# Mutating a minibinder against a Paraferrimonas DNA-binding domain

The target is the replication region DNA-binding N-terminal domain from Paraferrimonas.

Target sequence: MNEIEQVIAAATRLEAEGRKISTATVKSSLTTKVSLPAMIEGIKRFQGGARLDVAQIDKVPTKKTKAASDVAQLKAEIKSLQKEVAELRTRLDALEKG

Starting binder sequence: SSMIKIIKRALRFLWDANDRLLKFLDEAEGDDDNDDEIITYFIKIQRILKAYLKFLAKKVDRLEKEKRRRHHH

All structures and effects described here come from computational predictions of the binding interface, not from measurements.

## 1. L11E/V60W/K67V

Does L11E/V60W/K67V cost any binding compared with the starting design, our initial reference? Yes, predicted binding falls sharply, and the reference stays.

In the reference, binder Leu11 lies against target Val85, Leu88 and Arg89, binder Val60 against target Leu88, Arg91 and Leu92, and binder Lys67 against target Leu95 and Gly98. The variant cannot be placed reliably on the target. A buried glutamate or an oversized tryptophan could disrupt this largely hydrophobic patch, but no single mutation can be blamed.

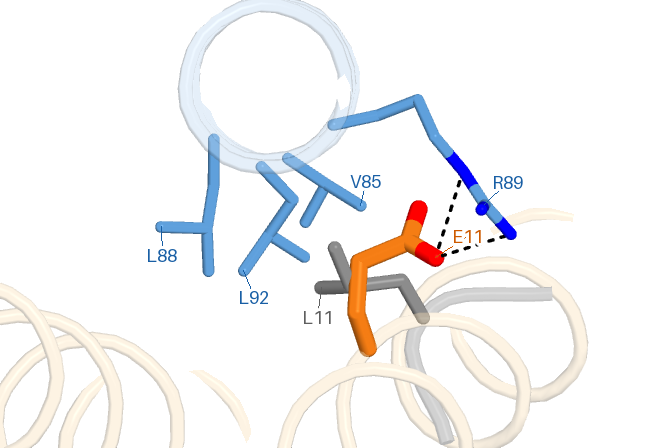
L11E near target Val85, Leu88, Arg89 and Leu92, with the old side chain gray, the new one orange and target residues blue. The close-ups each come from a single predicted structure, whose polar contacts are dashed; the text follows the consensus of the predictions, so the two can differ.

## 2. N18L

If we make N18L, do we lose affinity? No, we are predicted to gain it, and this variant becomes the reference.

Binder Asn18 touches target Ile78 and Gln82. Leucine keeps both and also reaches Leu81. Replacing a polar amide with a hydrocarbon side chain probably suits these nonpolar neighbors, since burying an amide means stripping away its water.

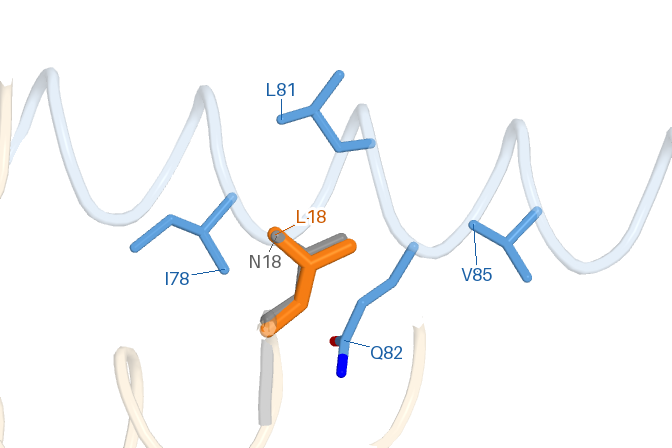
N18L with target Ile78, Leu81, Gln82 and Val85.

## 3. D26N

Does the D26N variant gain or lose affinity? Neither; predicted affinity is conserved, and the reference is unchanged.

The salt bridge from binder Asp26 to target Lys75 becomes a hydrogen bond from asparagine. A neutral partner seems sufficient here, perhaps because binder Glu29 also pairs with that lysine.

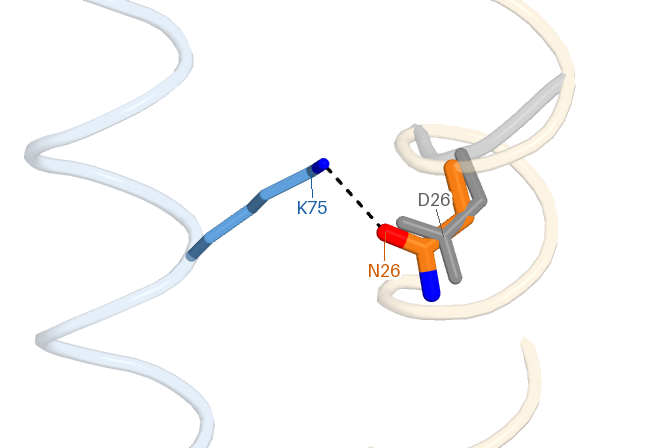
D26N beside target Lys75.

## 4. L56Y

Is the L56Y variant going to bind worse? No, about equally in the prediction, so the reference stands.

Binder Leu56 only grazes target Leu88, and tyrosine finds no consistent partner on the target. There is apparently little to lose at this position, and the ring adds nothing.

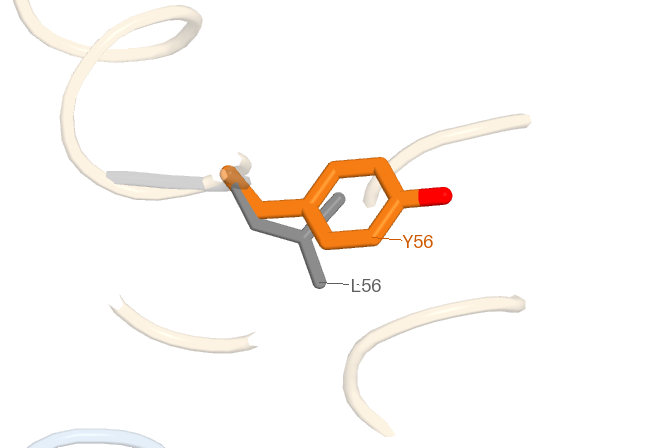
L56Y, with the old binder laid onto the new pose and no target residue close enough to draw.

## 5. L22Y/D33F/F42L

Does L22Y/D33F/F42L undermine what the reference does well? No, it improves predicted binding and becomes the reference, with N18L retained.

Binder Tyr22 covers target Lys75, Ile78 and Lys79, as leucine does, but offers a broader face to the lysines' hydrocarbon stems. In the binder's loop, Phe33 brushes target Ala67 and Val71, where aspartate has no lasting contact. Binder Leu42, like phenylalanine, only skims target Leu74. Elsewhere, binder Asp32 gains a salt bridge to target Lys64. Extra nonpolar coverage may explain the gain, though the mutations' contributions cannot be separated.

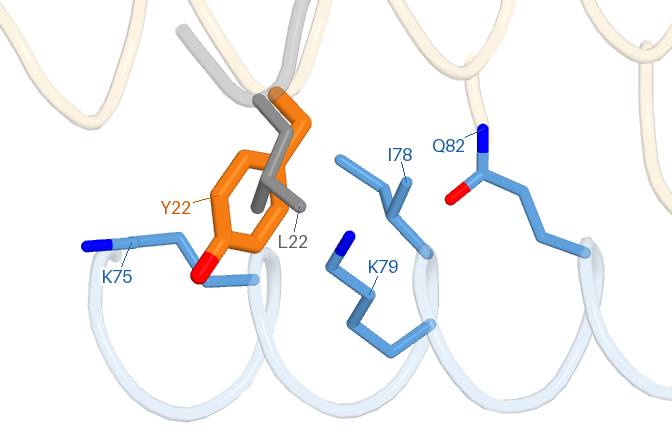
L22Y with target Lys75, Ile78, Lys79 and Gln82.

## 6. I39L/I43M/K67F

How does I39L/I43M/K67F affect affinity? It has no discernible predicted effect and is not carried forward.

Binder Ile39 sits against target Ala67, Asp70 and Val71, whereas leucine only brushes Ala67 and Val71. Binder Met43 picks up Asp70 in place of isoleucine's faint contact with target Leu74. Binder Phe67 stays against target Leu95 and Gly98 but lacks lysine's hydrogen bond to the Ala94 backbone. These small shifts may offset one another.

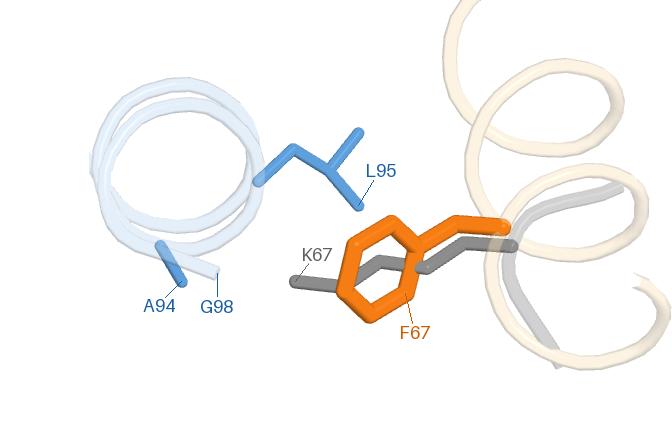
K67F with target Ala94, Leu95 and Gly98.

## 7. I4T/D26E/V60T

Does I4T/D26E/V60T cost us anything in binding? No, predicted binding holds, and we keep the reference.

Binder Thr4 retains target Leu92 and Glu96 but loses isoleucine's contact with Leu95. Binder Glu26 gives up aspartate's salt bridge and only grazes target Lys75, again suggesting that this pairing is dispensable. Binder Thr60, shaped much like valine, still meets target Leu88, Arg91 and Leu92.

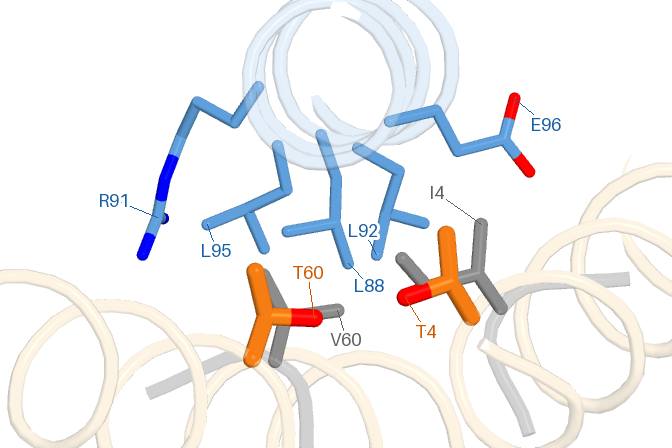
V60T and I4T with target Leu88, Arg91, Leu92, Leu95 and Glu96.

## 8. L18K

If we make L18K, do we lose affinity? Yes, predicted affinity falls, so Leu18 stays.

Binder Lys18 keeps contact with target Ile78 and Gln82 and adds a hydrogen bond to Gln82, but loses Leu81. Binder Gln46 and Lys50 also slip off that target leucine. The hydrogen bond probably cannot repay the cost of placing a charge in a hydrophobic site, consistent with leucine outperforming asparagine here.

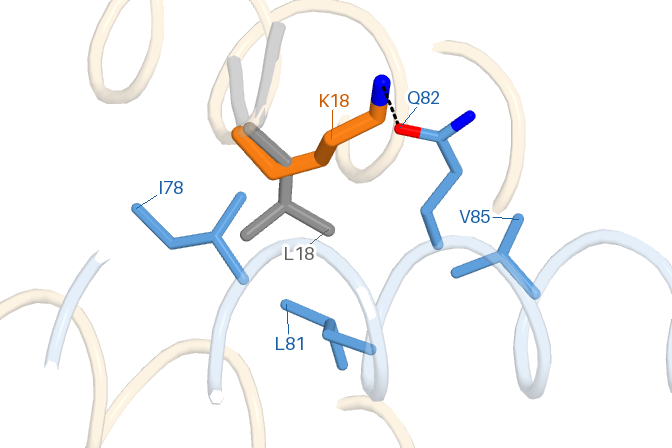
L18K with target Ile78, Leu81, Gln82 and Val85.

## 9. I4F/Y22I/K50I

Does the I4F/Y22I/K50I variant gain or lose affinity? It is predicted to lose affinity and is set aside.

Binder Phe4 keeps isoleucine's target partners, Leu92, Leu95 and Glu96. Binder Ile22 holds target Ile78 and Lys79 but trades Lys75 for Gln82. Binder Ile50 still touches target Leu81 but cannot form lysine's salt bridge to Glu77. That bridge also disappears in variants 6 and 7 without penalty, so losing the tyrosine's coverage is a likelier cause, though this mutation is not isolated.

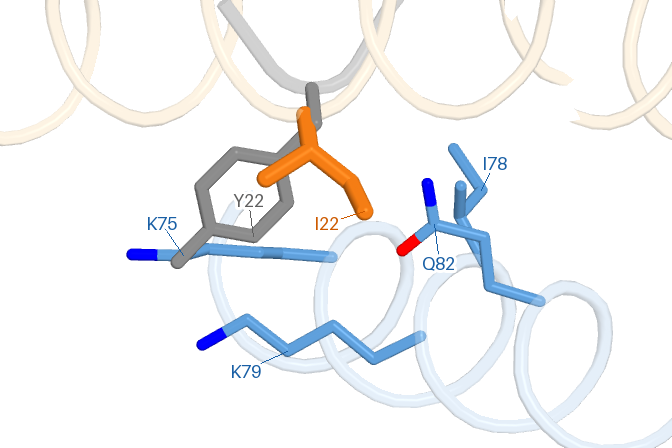
Y22I with target Lys75, Ile78, Lys79 and Gln82.

## 10. L25V/K58R/K67F

Is the L25V/K58R/K67F variant going to bind worse? No, it is expected to bind about equally, leaving the reference in place.

Shortening binder Leu25 to valine loses target Val71 while preserving Leu74 and Lys75, which may be enough. Neither lysine nor arginine at binder position 58 engages the target consistently. Binder Phe67 again gives up the hydrogen bond to target Ala94 while staying against Leu95 and Gly98.

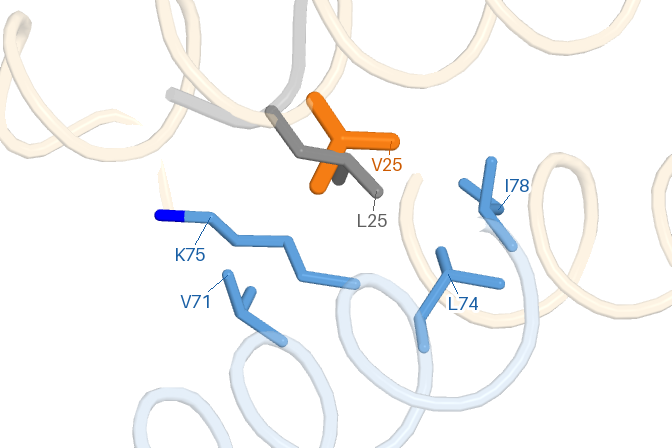
L25V with target Val71, Leu74, Lys75 and Ile78.

## 11. L25V/A28Y/V60T

Does L25V/A28Y/V60T undermine the reference? No, it keeps pace in the prediction without replacing it.

Binder Val25 again lets go of target Val71, which binder Tyr28 now reaches from a position where alanine makes no regular contact. Binder Thr60 preserves valine's partners. The tyrosine might be compensating, but variant 10 tolerates Val25 without it.

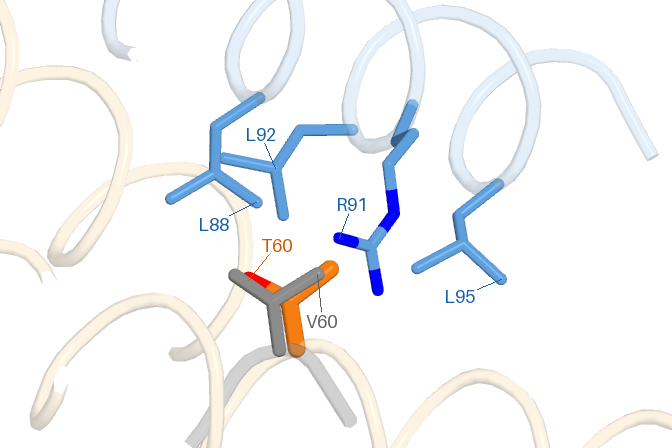
V60T with target Leu88, Arg91, Leu92 and Leu95.

## 12. I4T

What does I4T alone do to affinity? It makes no discernible difference in the model, and Ile4 is retained.

As in variant 7, binder Thr4 touches target Leu92 and Glu96 but no longer Leu95. Other binder residues, including Glu64 and Lys67, also cover that leucine, which may explain why a smaller, more polar side chain suffices.

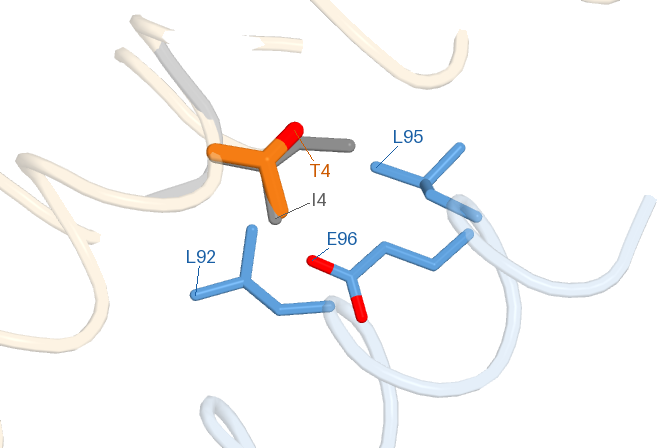
I4T with target Leu92, Leu95 and Glu96.

## 13. D19S/I43M/H72G

Does D19S/I43M/H72G cost any binding? No, computed binding holds, and the reference stays.

Binder Ser19 forms a hydrogen bond to target Gln82, which aspartate only brushes. Binder Met43 rests against target Asp70 and Leu74, going beyond isoleucine's light touch on Leu74. Binder position 72 is uninvolved as either histidine or glycine. The added contacts bring no net gain, possibly because they lie at the interface's edge.

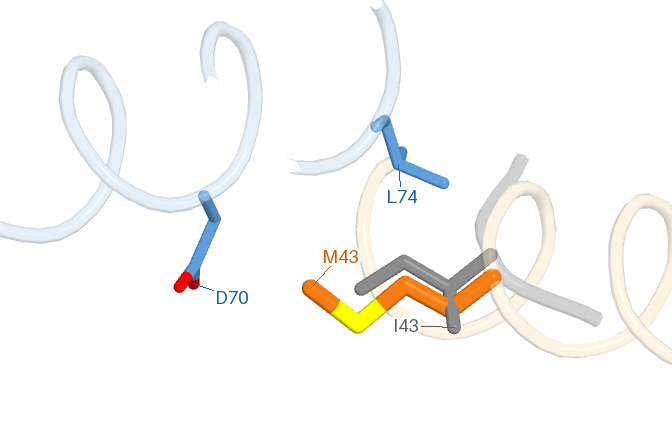
I43M with target Asp70 and Leu74.

## 14. L42F/V60T/D61K

If we make L42F/V60T/D61K, do we lose affinity? No, predicted affinity is kept, and so is the reference.

Restoring binder Phe42 leaves the marginal contact with target Leu74 unchanged, hinting that F42L contributes little to variant 5. Binder Thr60 again stands in for valine. Binder Lys61 abandons aspartate's salt bridge and only grazes target Arg91. The charge reversal may be tolerated because binder Glu64 still pairs with that arginine.

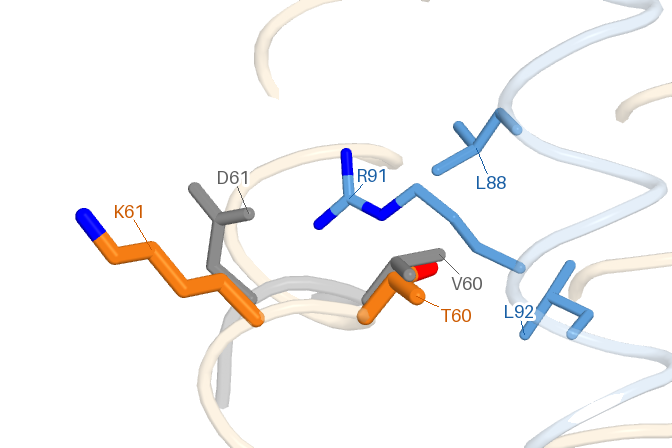
V60T and D61K with target Leu88, Arg91 and Leu92.

## 15. K8R/L14A/I43A

Does the K8R/L14A/I43A variant gain or lose affinity? Neither; modelled affinity is conserved, and the mutations are not adopted.

Binder Arg8 keeps lysine's salt bridges to target Asp93 and Glu96. It loses contact with Arg89 and Leu92, but also escapes Arg89's nearby positive charge. Binder Ala14 retains only a trace of leucine's contact with target Val85, while binder Ala43, despite its size, settles against target Leu74. Neither position appears to need bulk in this combination.

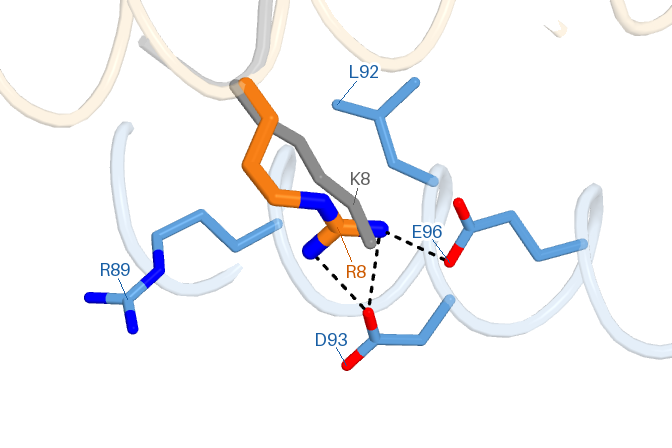
K8R with target Arg89, Leu92, Asp93 and Glu96.

## 16. L18R/L53Y/A57G

Is the L18R/L53Y/A57G variant going to bind worse? Yes, it is predicted to, and the reference stands.

Binder Arg18 keeps target Ile78, Leu81 and Gln82 and adds a hydrogen bond to Gln82. Binder Tyr53 adds target Leu88 to leucine's partners, Leu81, Glu84 and Val85. Binder Gly57 loosens alanine's contact with Leu88 and grazes target Arg91.

The contacts alone do not explain the decline. Charge at position 18 is a plausible cause, given L18K, but tyrosine could crowd the interface and glycine could destabilize the helix.

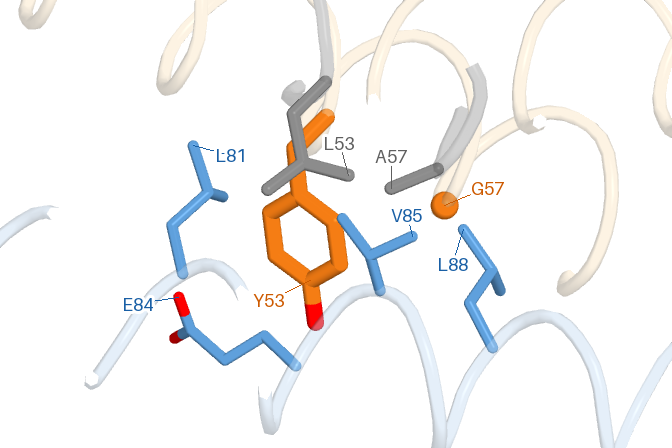
L53Y and A57G with target Leu81, Glu84, Val85 and Leu88.

## 17. V60T

Does V60T alone undermine the reference? No, predicted binding keeps pace, and Val60 stays.

Binder Thr60 meets target Leu88, Arg91 and Leu92 just as valine does. Swapping a methyl for a hydroxyl preserves the compact, branched shape, which seems to matter more here than being strictly nonpolar.

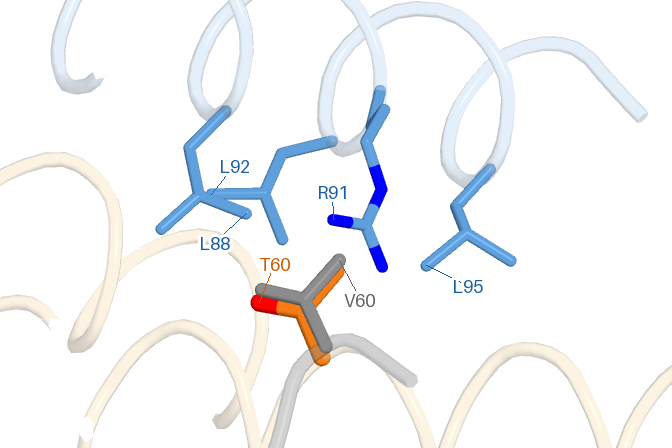
V60T with target Leu88, Arg91, Leu92 and Leu95.

## 18. K8M/R12H/L63E

How does K8M/R12H/L63E affect affinity? There is no discernible predicted effect, so the reference is unchanged.

Binder Met8 lies against target Leu92 and Asp93, without lysine's salt bridges to Asp93 and Glu96. Both it and binder His12 remove positive charge near target Arg89, which histidine only skims. Binder Glu63 weakens leucine's contact with target Leu95. Reduced repulsion may balance the lost attractions, or all may be minor.

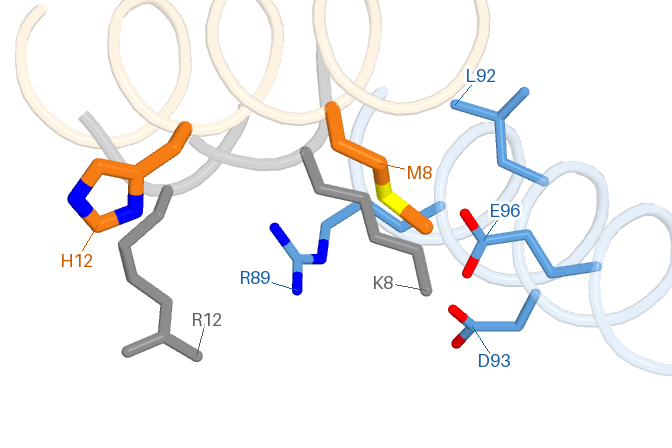
K8M and R12H with target Arg89, Leu92, Asp93 and Glu96.

## 19. K67F

Does K67F alone cost any binding? No, predicted binding holds, and Lys67 is retained.

Binder Phe67 covers target Leu95 and Gly98 without the hydrogen bond to the Ala94 backbone, and binder Leu63 loses contact with Leu95. At this end of the target helix, a ring seems as serviceable as lysine.

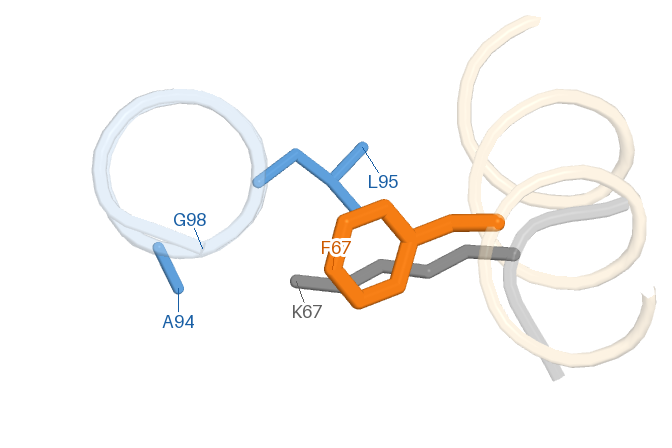
K67F with target Ala94, Leu95 and Gly98.

## What this target wants from a binder

The best design is variant 5, carrying N18L/L22Y/D33F/F42L. It has a confidently modelled interface and is predicted to bind far better than the starting design.

Final sequence: SSMIKIIKRALRFLWDALDRLYKFLDEAEGDDFNDDEIITYLIKIQRILKAYLKFLAKKVDRLEKEKRRRHHH

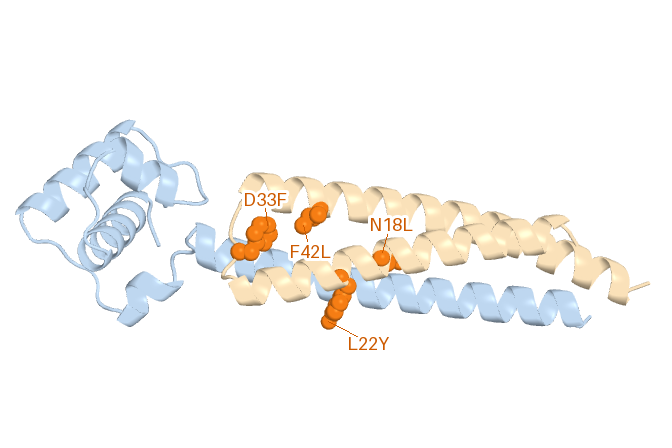
The final complex, with the target pale blue, the binder pale orange and side chains that differ from the start as orange spheres.

The predictions favor two binder helices covering the target's hydrophobic stripe from Val71 to Leu95. The clearest preference is at binder position 18, where nonpolar leucine beside target Ile78 and Leu81 beats asparagine and lysine. Tyrosine at binder position 22 and phenylalanine at 33 are also favored, though only as part of a combined change.

Binder Leu11, Trp15, Leu21, Leu53 and Ala57 supply further nonpolar coverage and are best retained, although none is tested alone. Binder position 60 accepts a compact, branched valine or threonine. Positions 4, 43 and 67 are more permissive, and the salt bridges from binder positions 8, 26, 50 and 61 can each be lost without a net predicted penalty.

The predictions argue against charge at binder position 18, even when it brings a hydrogen bond. They also suggest caution with charge at 11, bulk at 60, a smaller side chain at 22, or tyrosine at 53 with glycine at 57, each seen only in combinations predicted to bind worse.